Reshaping an antibody interface against ribosomal protein uL14

The starting design is an antibody Fv that sits against large ribosomal subunit protein uL14 from Pseudothermotoga lettingae. Its heavy chain (HC) and light chain (LC) both reach a patch of target loops and strands. All structures and binding effects here are model predictions, and experiments might show something different.

Target sequence: MIQNESYLNVADNSGAKKLRVIRVMGGFHKKYGTVGDIVVCSVRDVVPNTGIKKGEVVKAVIVRTKKPVRRPDGTYIRFDDNAAVLIDKFNEPRGTRVFGPVAREIREKGYMKIISLAPEVL

Starting design: VH: QVQLVQSGAEVKKPGASVKVSCKASGYQLEPYSIEWVRQAPRQGLEWMGEIRRDDGRTRLNQKFKDRVTMTRDTSTSTVYMELSSLRSEDTAVYYCARDGSVPEDDYWGQGTLVTVSS VL: DIVMTQTPLSLSVTPGQPASISCRSSQSSLGKNTDWKGYWYLHKPGQPPQLLIYEISQRASGVPDRFSGSGSGTDFTLKISRVEAEDVGVYYCMQLGVGLMTFGGGTKVEIK

Co-folded model of the target and the binder:
């Protein structure tokens, strides 16, 4: 589960590489996030010579988690890392490419642009 | 600490253009996108559009699409909003702002008064 | 096009008394994880606008707990439990959606 102070890899070409979760969005007292949830993060690592800086506050949607996600058919999906895609205030990706697989659960949350940019949807 | 510093007040004649600048400064941070919002006298807030600082992509309110141009200068951390074919109705205070959908990013410039008078 | 309708247009409030401002969107929520939920701004004379409430009910940092937001669907409400002199200004609701920011018409709050 993703919570405050969790670290996320960035799965896009926005210029950020690592994020630290400040809070999970989606309601008063929400402590835990999973795939498809929005998090507010601080940028902890960056690609050099980009427009994004360490310490910048960003929104991101969680696209992968190491902790298994249970599906309605009783199967589970897990990923090798915890990862997110940076989004703008309209919930659209800040980058133009998505790296690695994304959980198909984000389609149900309406992230169709991220789905279209991802190389795989699992 | 992020600050957004706008260019000074302008007086223009109808039919002219105005270009307002918004410079991001701070010891560690720059905004990712800049919104432009205006307020005419005795009117509410009106969103004009946004520009992304990294690649210059824009989203514009359809009302202004044919008259507004937003540009950036990455070397100076400055974005610009240019409004052409000015009318008296364009008299307003023009604000630049960071993405304000989360409280951590609620930063506004001081405003730029543009007066259009014949 | 999304229209945000605020009521009332103005309020004249005795200090210490409650105030309530309503906002209605012309479109229902998309029902998905979108950002067009309600936001509230305060525009005080001589200052730029200030975010008070984001995502319908969340107070921005430094906003006193006398401010609260609520709502669902197309209807959002801002409440001030005890109006103080510093609360004077014009309150705007705002929504994000479909690539647009849309502000309501504003509600002017004055002290009697």
């Amino acid at each position: 589960m993703i919570q405050n102070e969790s670290y996320l890899n960035v799965a896009d070409n926005s210029g950020a590489k690592k994020l630290r979760v400040i809070r999970v969005m989606g309601g008063f007292h929400k402590k835990y996030g999973t795939v498809g949830d929005i998090v507010v993060c601080s940028v902890r690592d960056v690609v050099p010579n980009t427009g994004i800086k360490k310490g910048e506050v960003v929104k991101a949607v969680i696209v992968r988690t190491k902790k298994p996600v249970r599906r309605p058919d009783g199967t589970y999906i897990r990923f090798d890392d915890n990862a997110a895609v940076l989004i703008d205030k309209f919930n659209e990706p800040r980058g133009t490419r998505v790296f690695g697989p994304v959980a198909r659960e984000i389609r149900e949350k309406g992230y169709m642009k991220i789905i279209s940019l991802a190389p795989e949807v699992l | 600490q992020v600050q957004l510093v706008q260019s000074g007040a302008e007086v223009k004649k109808p039919g002219a253009s105005v270009k307002v600048s918004c410079k991001a400064s701070g010891y560690q941070l720059e905004p990712y996108s800049i919104e432009w919002v205006r307020q005419a006298p005795r009117q509410g807030l009106e969103w004009m559009g946004e520009i992304r600082r990294d690649d210059g992509r824009t989203r514009l309110n359809q009302k202004f699409k044919d008259r507004v141009t937003m540009t950036r200068d990455t070397s100076t951390s400055t974005v610009y909003m240019e409004l052409s074919s000015l009318r008296s109705e364009d008299t307003a205070v023009y604000y630049c702002a960071r993405d304000g959908s989360v409280p951590e990013d609620d930063y506004w410039g001081q405003g730029t008064l543009v007066t259009v008078s014949s | 096009d999304i229209v945000m309708t605020q009521t009332p247009l103005s309020l004249s409030v005795t200090p210490g008394q409650p105030a309530s401002i309503s906002c209605r969107s012309s479109q229902s929520s998309l029902g998905k994880n979108t950002d067009w939920k309600g936001y509230w701004y305060l525009h005080k004379p001589g200052q730029p606008p200030q975010l008070l409430i984001y995502e319908i009910s969340q107070r921005a940092s430094g906003v006193p707990d006398r401010f609260s937001g609520s709502g669902s669907g197309t209807d959002f409400t801002l409440k001030i439990s005890r109006v103080e002199a510093e609360d004077v200004g014009v309150y705007y609701c705002m929504q994000l959606g479909v690539g647009l920011m849309t502000f309501g018409g504003g509600t002017k709050v004055e002290i009697k």

Binder residues carry an HC or LC label, and unlabelled residues belong to the target. Numbering runs sequentially along each chain and follows no antibody scheme.

At the outset, target K89 forms salt bridges with HC E35 and HC E50 and lies against HC D99, HC S101, LC L96 and LC M101. Beside it, HC R59 pairs with D88 and rests on F90, while LC N33 nestles against I38, K109 and Y111. Each step makes replacements in the template, meaning the best design so far.

Step 1 installs HC Q28D/Y32D/S101E and LC K32P, and the prediction is that this will probably prove an inferior binder. In the template, HC Y32 leans on R94 and HC S101 on K89, LC K32 skims E108, K109 and G110, and HC Q28 has no settled partner. The variant cannot be placed reliably, so its contacts offer no explanation and no single replacement can be blamed. The starting design remains the template.

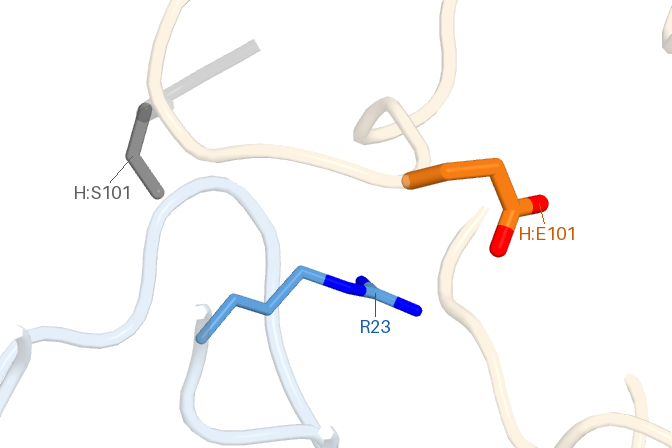
HC S101E near target R23, with the old binder laid onto the new pose, the old side chain in gray, the new one in orange and the target in blue. Each close-up shows one of several predicted models, with close polar atoms joined by dashes; a bond that most other predictions lack is treated as absent in the text.

Step 2 evaluates HC P31S/P103E and LC K32P/L96V. This binder is predicted to bind more strongly than the template. In CDR-L3, the shorter LC V96 keeps contact with K89 and adds F90. LC P32 only grazes K109, and neither new HC residue holds a steady contact. The pose also shifts: HC D54 gains a salt bridge to R94 and HC Q28 a hydrogen bond to K53, while HC Y32 leaves R94 and the bridges from HC E50 to K89 and HC E104 to R23 break. The new seating may explain the gain, but this step cannot divide the credit. All four replacements enter the template.

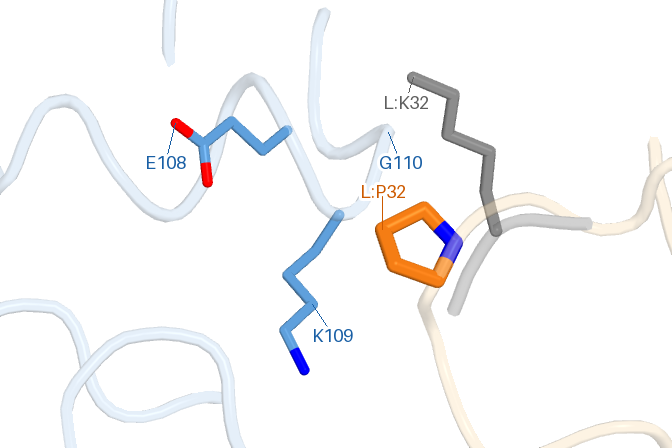
LC K32P beside target E108, K109 and G110.

In step 3, the binder bearing HC V102L is expected to engage the target less tightly than the template does. This CDR-H3 valine lies against the strand residues V57 and V58, whereas leucine meets K59. The pose moves, and although HC E50 regains K89, HC R59 loses its salt bridge to E92 and HC D99 its packing against K89. The longer side chain seems to fit this strand less well, so valine stays.

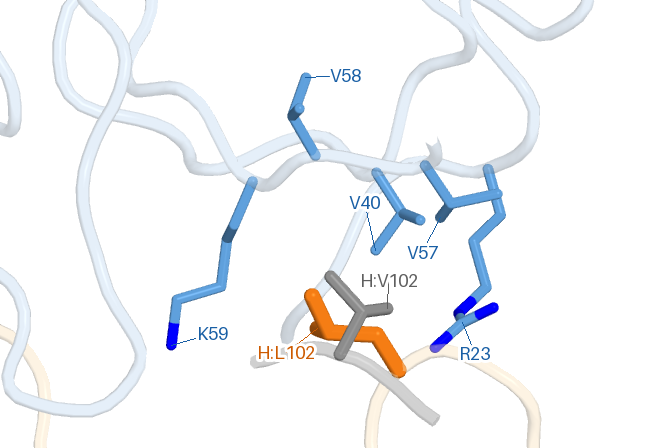
HC V102L with target V40, V57, V58 and K59.

With HC R52N/R53V and LC D35Q/L100Q installed in step 4, the design is predicted to be a far inferior binder. In the template's CDR-H2, HC R53 forms a salt bridge with E56, despite lying near the like charge of R94. The other contacts are faint: HC R52 with P93 and R94, LC D35 with I38, and LC L100 with F90. Losing the bridge is a plausible cost, but the variant has no dependable modelled position to check this against. The template is unchanged.

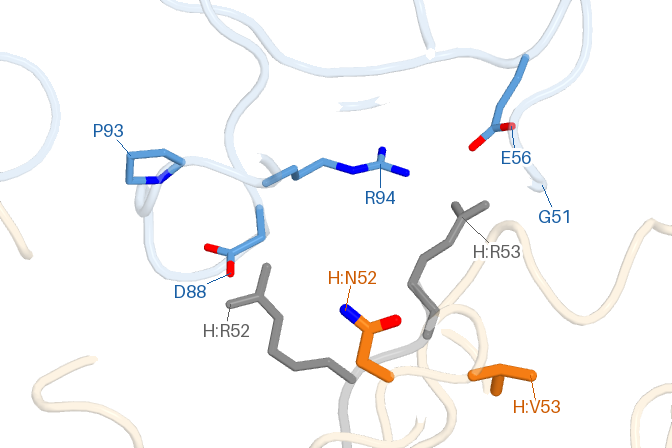
HC R52N/R53V with target G51, E56, D88, P93 and R94.

Step 5 evaluates HC D99M and LC D35E/K37Y/Q58N. This binder is computed to bind about as strongly as the template. HC M99 gives up a salt bridge to K89, though HC E50 gains one. LC Y37 trades the lysine's hydrogen bonds to N91 and the K89 backbone for packing against M25 and I38, and removes a positive charge near K59. LC E35 reaches K30 for a salt bridge but also approaches the acidic D37, while LC N58 stays out of contact. Gains and losses may cancel, and none of the replacements is kept.

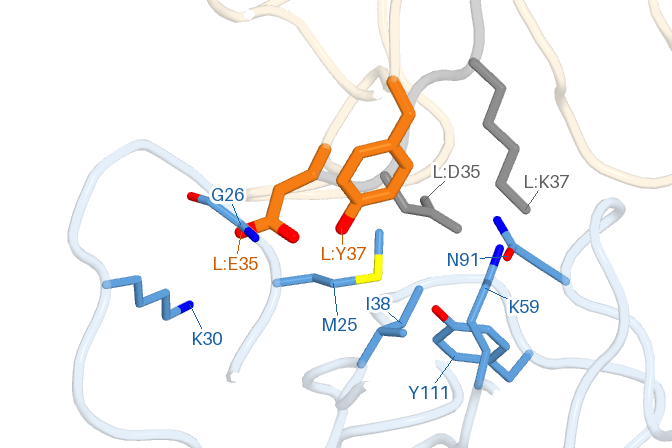
LC D35E/K37Y with target M25, G26, K30, I38, K59 and N91.

In step 6, the binder bearing LC L100Q alone is predicted to engage the target more tightly than the template does. Leucine and glutamine both merely brush F90. Elsewhere, LC K37 no longer sits close to the like charge of K59, and HC Q28 loses its hydrogen bond to K53. These contacts do not clearly explain the gain. LC Q100 joins the template, showing that a replacement discarded within a group, as in step 4, can still help by itself.

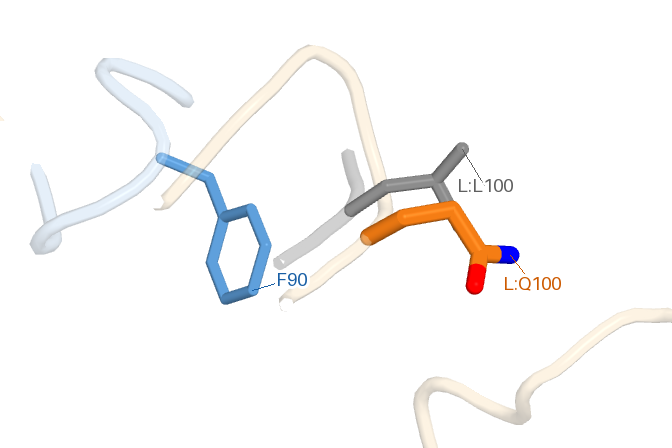
LC L100Q next to target F90.

With LC W36N installed in step 7, the design is expected to prove a superior binder. The CDR-L1 tryptophan has no stable target contact, and asparagine makes only glancing ones with M25 and K59. Shedding an unused bulky ring may let the loop settle more easily, though no strong new interaction accounts for the result. LC N36 is carried forward.

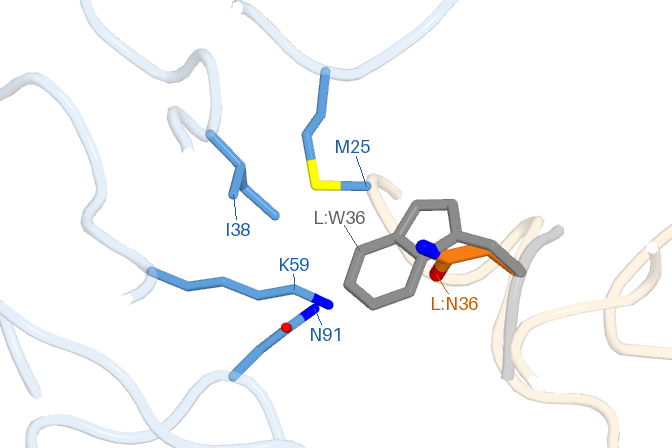
LC W36N with target M25, I38, K59 and N91.

Step 8 evaluates HC R53V/D54R/R57T and LC K37L. This binder is modelled as binding far more weakly than the template. HC V53 loses the arginine's salt bridge to E56 and hydrogen bond to the G51 backbone. HC D54R turns a salt bridge with R94 into a meeting of positive charges, and HC T57 drops a slight contact with T96. The side chain of LC L37 cannot supply the lysine's hydrogen bonds to K89 and N91. Together these polar losses probably outweigh the contacts gained elsewhere, and the template stands.

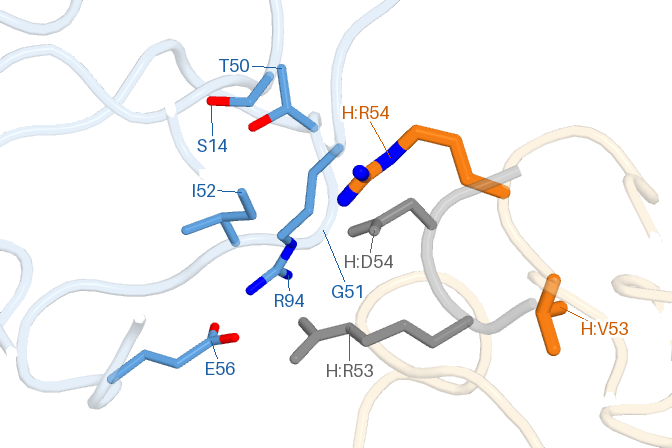
HC R53V/D54R with target S14, G51, E56 and R94.

In step 9, the binder bearing LC V96L is computed to engage the target less tightly than the template does. This reversal isolates one replacement from step 2. Both side chains lie against K89 and F90, but with leucine, LC M101 loses K89 and HC V102 loses V40 and V58. The extra bulk appears to disturb packing elsewhere, and new salt bridges from HC E35 and HC E50 to K89 do not make up for it. Valine is retained.

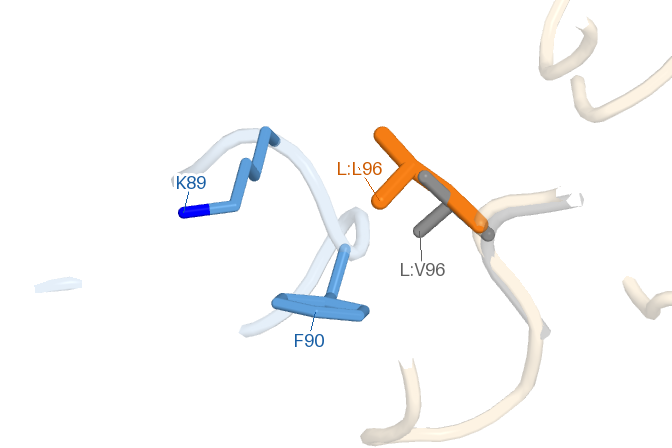
LC V96L beside target K89 and F90.

With HC D55F installed in step 10, the prediction is a superior binder. The aspartate has no lasting partner, whereas the phenylalanine ring lies across the loop residues N13, G95 and T96. Glycine leaves its backbone accessible, which may suit a flat ring. Nearby, HC R52 gains a salt bridge to D88 and a hydrogen bond to the P93 backbone, although HC V102 loses V40. An idle CDR-H2 position now extends the interface, and HC F55 enters the template.

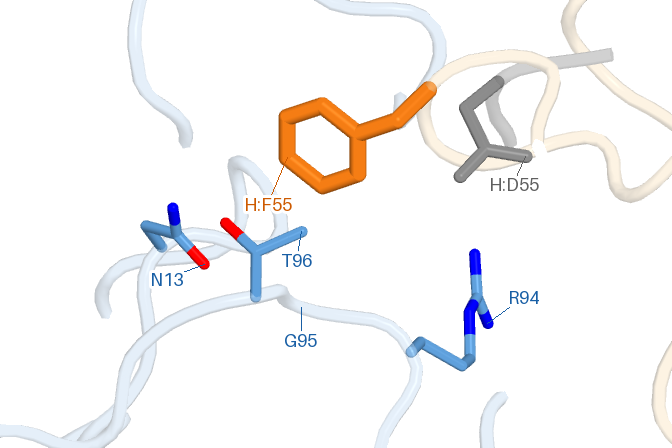
HC D55F with target N13, R94, G95 and T96.

Step 11 evaluates HC R59L. This binder is predicted to bind far more weakly than the template. Arginine here does two jobs, lying against F90 and forming salt bridges with D88 and E92. Leucine preserves only the F90 contact, and HC F55 also slips off N13. Because this replacement comes alone, it strongly suggests that the acidic pair needs a positive partner. HC R59 stays.

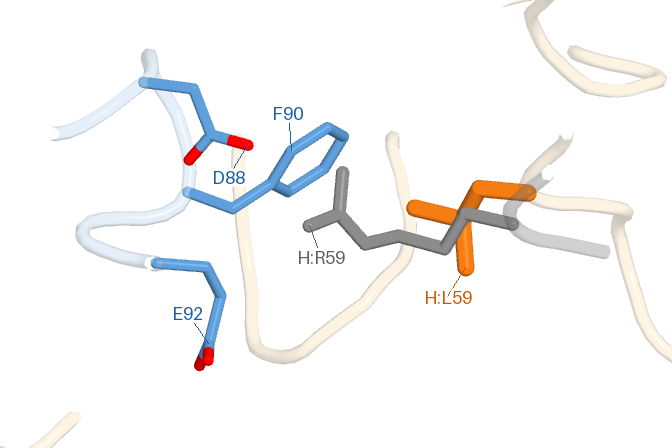
HC R59L with target D88, F90 and E92.

In step 12, the binder bearing LC P32D is expected to engage the target about as tightly as the template does. Aspartate keeps the proline's contact with K109 and adds packing and a hydrogen bond with Y111. Across the interface, however, HC S31 loses its hydrogen bond to G51, HC F55 loses N13 and HC V102 loses K59. The local gain seems to be offset, and the template keeps proline.

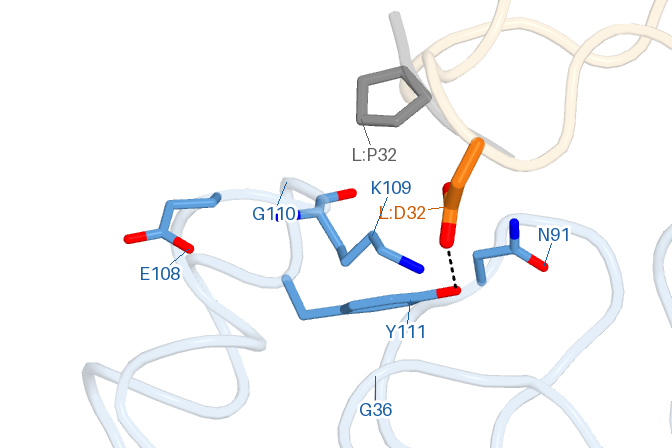
LC P32D with target N91, E108, K109, G110 and Y111.

With HC E30H/S31N/F55S and LC V96G installed in step 13, the design is computed to be a far inferior binder. The replacements strip away the ring that covers N13, G95 and T96 and the valine that meets K89 and F90. They also alter HC S31, which bonds to the G51 backbone, and HC E30, which just reaches G51. Lost packing would fit steps 9 and 10, but the variant's placement is too uncertain to assign a cause. Nothing is carried forward.

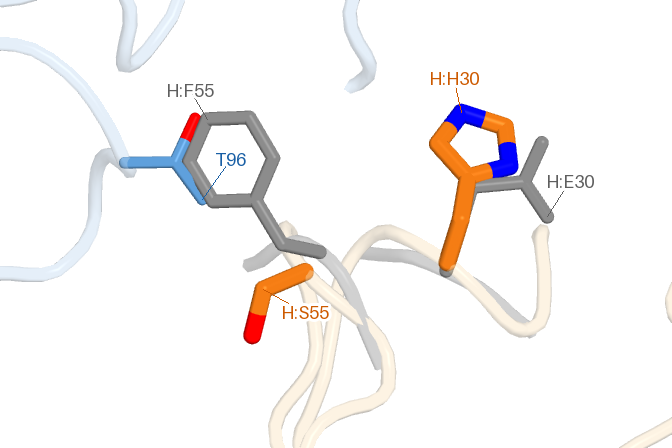
HC E30H/F55S with target T96, the old binder laid onto the new pose.

Step 14 evaluates HC D54A. This binder is expected to bind more weakly than the template. Aspartate lies against R94 and pairs with its charge, while alanine hardly reaches it. HC S101 picks up a hydrogen bond to R94, but that apparently cannot stand in for the salt bridge. HC D54 remains.

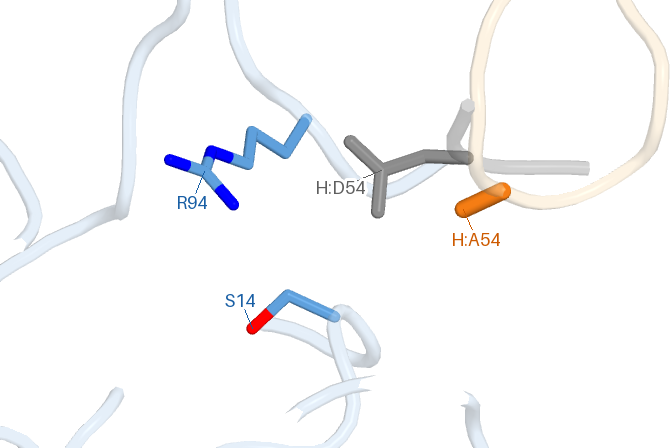
HC D54A near target S14 and R94.

In step 15, the binder bearing LC Q100I is predicted to engage the target about as tightly as the template does. Isoleucine, like glutamine, only skims F90. HC W47 gains contact with F90 and LC N33 bonds to the G36 backbone, while HC S31 loses G51 and HC V102 loses K59. Since a hydrophobic residue matches glutamine, polarity alone is unlikely to explain step 6. Glutamine stays.

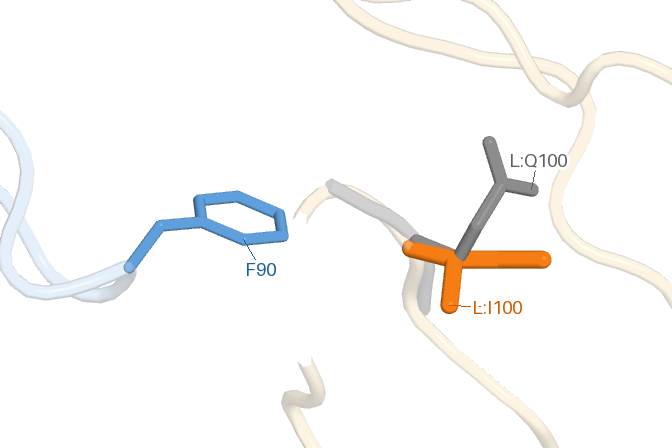
LC Q100I next to target F90.

The best design overall is the template reached in step 10, carrying HC P31S/D55F/P103E and LC K32P/W36N/L96V/L100Q. It is predicted to bind far better than the starting design, and its interface is modelled with confidence.

Final design: VH: QVQLVQSGAEVKKPGASVKVSCKASGYQLESYSIEWVRQAPRQGLEWMGEIRRDFGRTRLNQKFKDRVTMTRDTSTSTVYMELSSLRSEDTAVYYCARDGSVEEDDYWGQGTLVTVSS VL: DIVMTQTPLSLSVTPGQPASISCRSSQSSLGPNTDNKGYWYLHKPGQPPQLLIYEISQRASGVPDRFSGSGSGTDFTLKISRVEAEDVGVYYCMQVGVGQMTFGGGTKVEIK

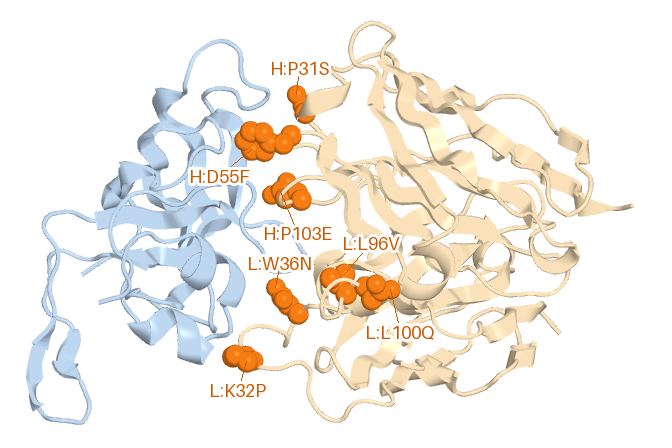
The whole final complex, with the target in pale blue, the binder in pale orange and the side chains that differ from the start as orange spheres.

Against this target, the predictions favor matched charges along the loop from D88 to T96. The clearest cases are arginine at HC 59 for D88 and E92, and aspartate at HC 54 for R94. HC R52 pairs with D88, HC R53 with E56 and HC D99 with K89, while LC K37 hydrogen-bonds to K89 and N91, though these binder positions are tested only in groups. For packing, the predictions favor phenylalanine at HC 55 over N13, G95 and T96, and compact valines at LC 96 against K89 and F90 and at HC 102 against the strand from V57 to K59.

At the margins, asparagine is preferred to tryptophan at LC 36, glutamine or isoleucine serves at LC 100, and proline or aspartate at LC 32. The changes to avoid, by these predictions, are removing the charges at HC 54 or HC 59, enlarging either valine to leucine, and stripping several established contacts at once.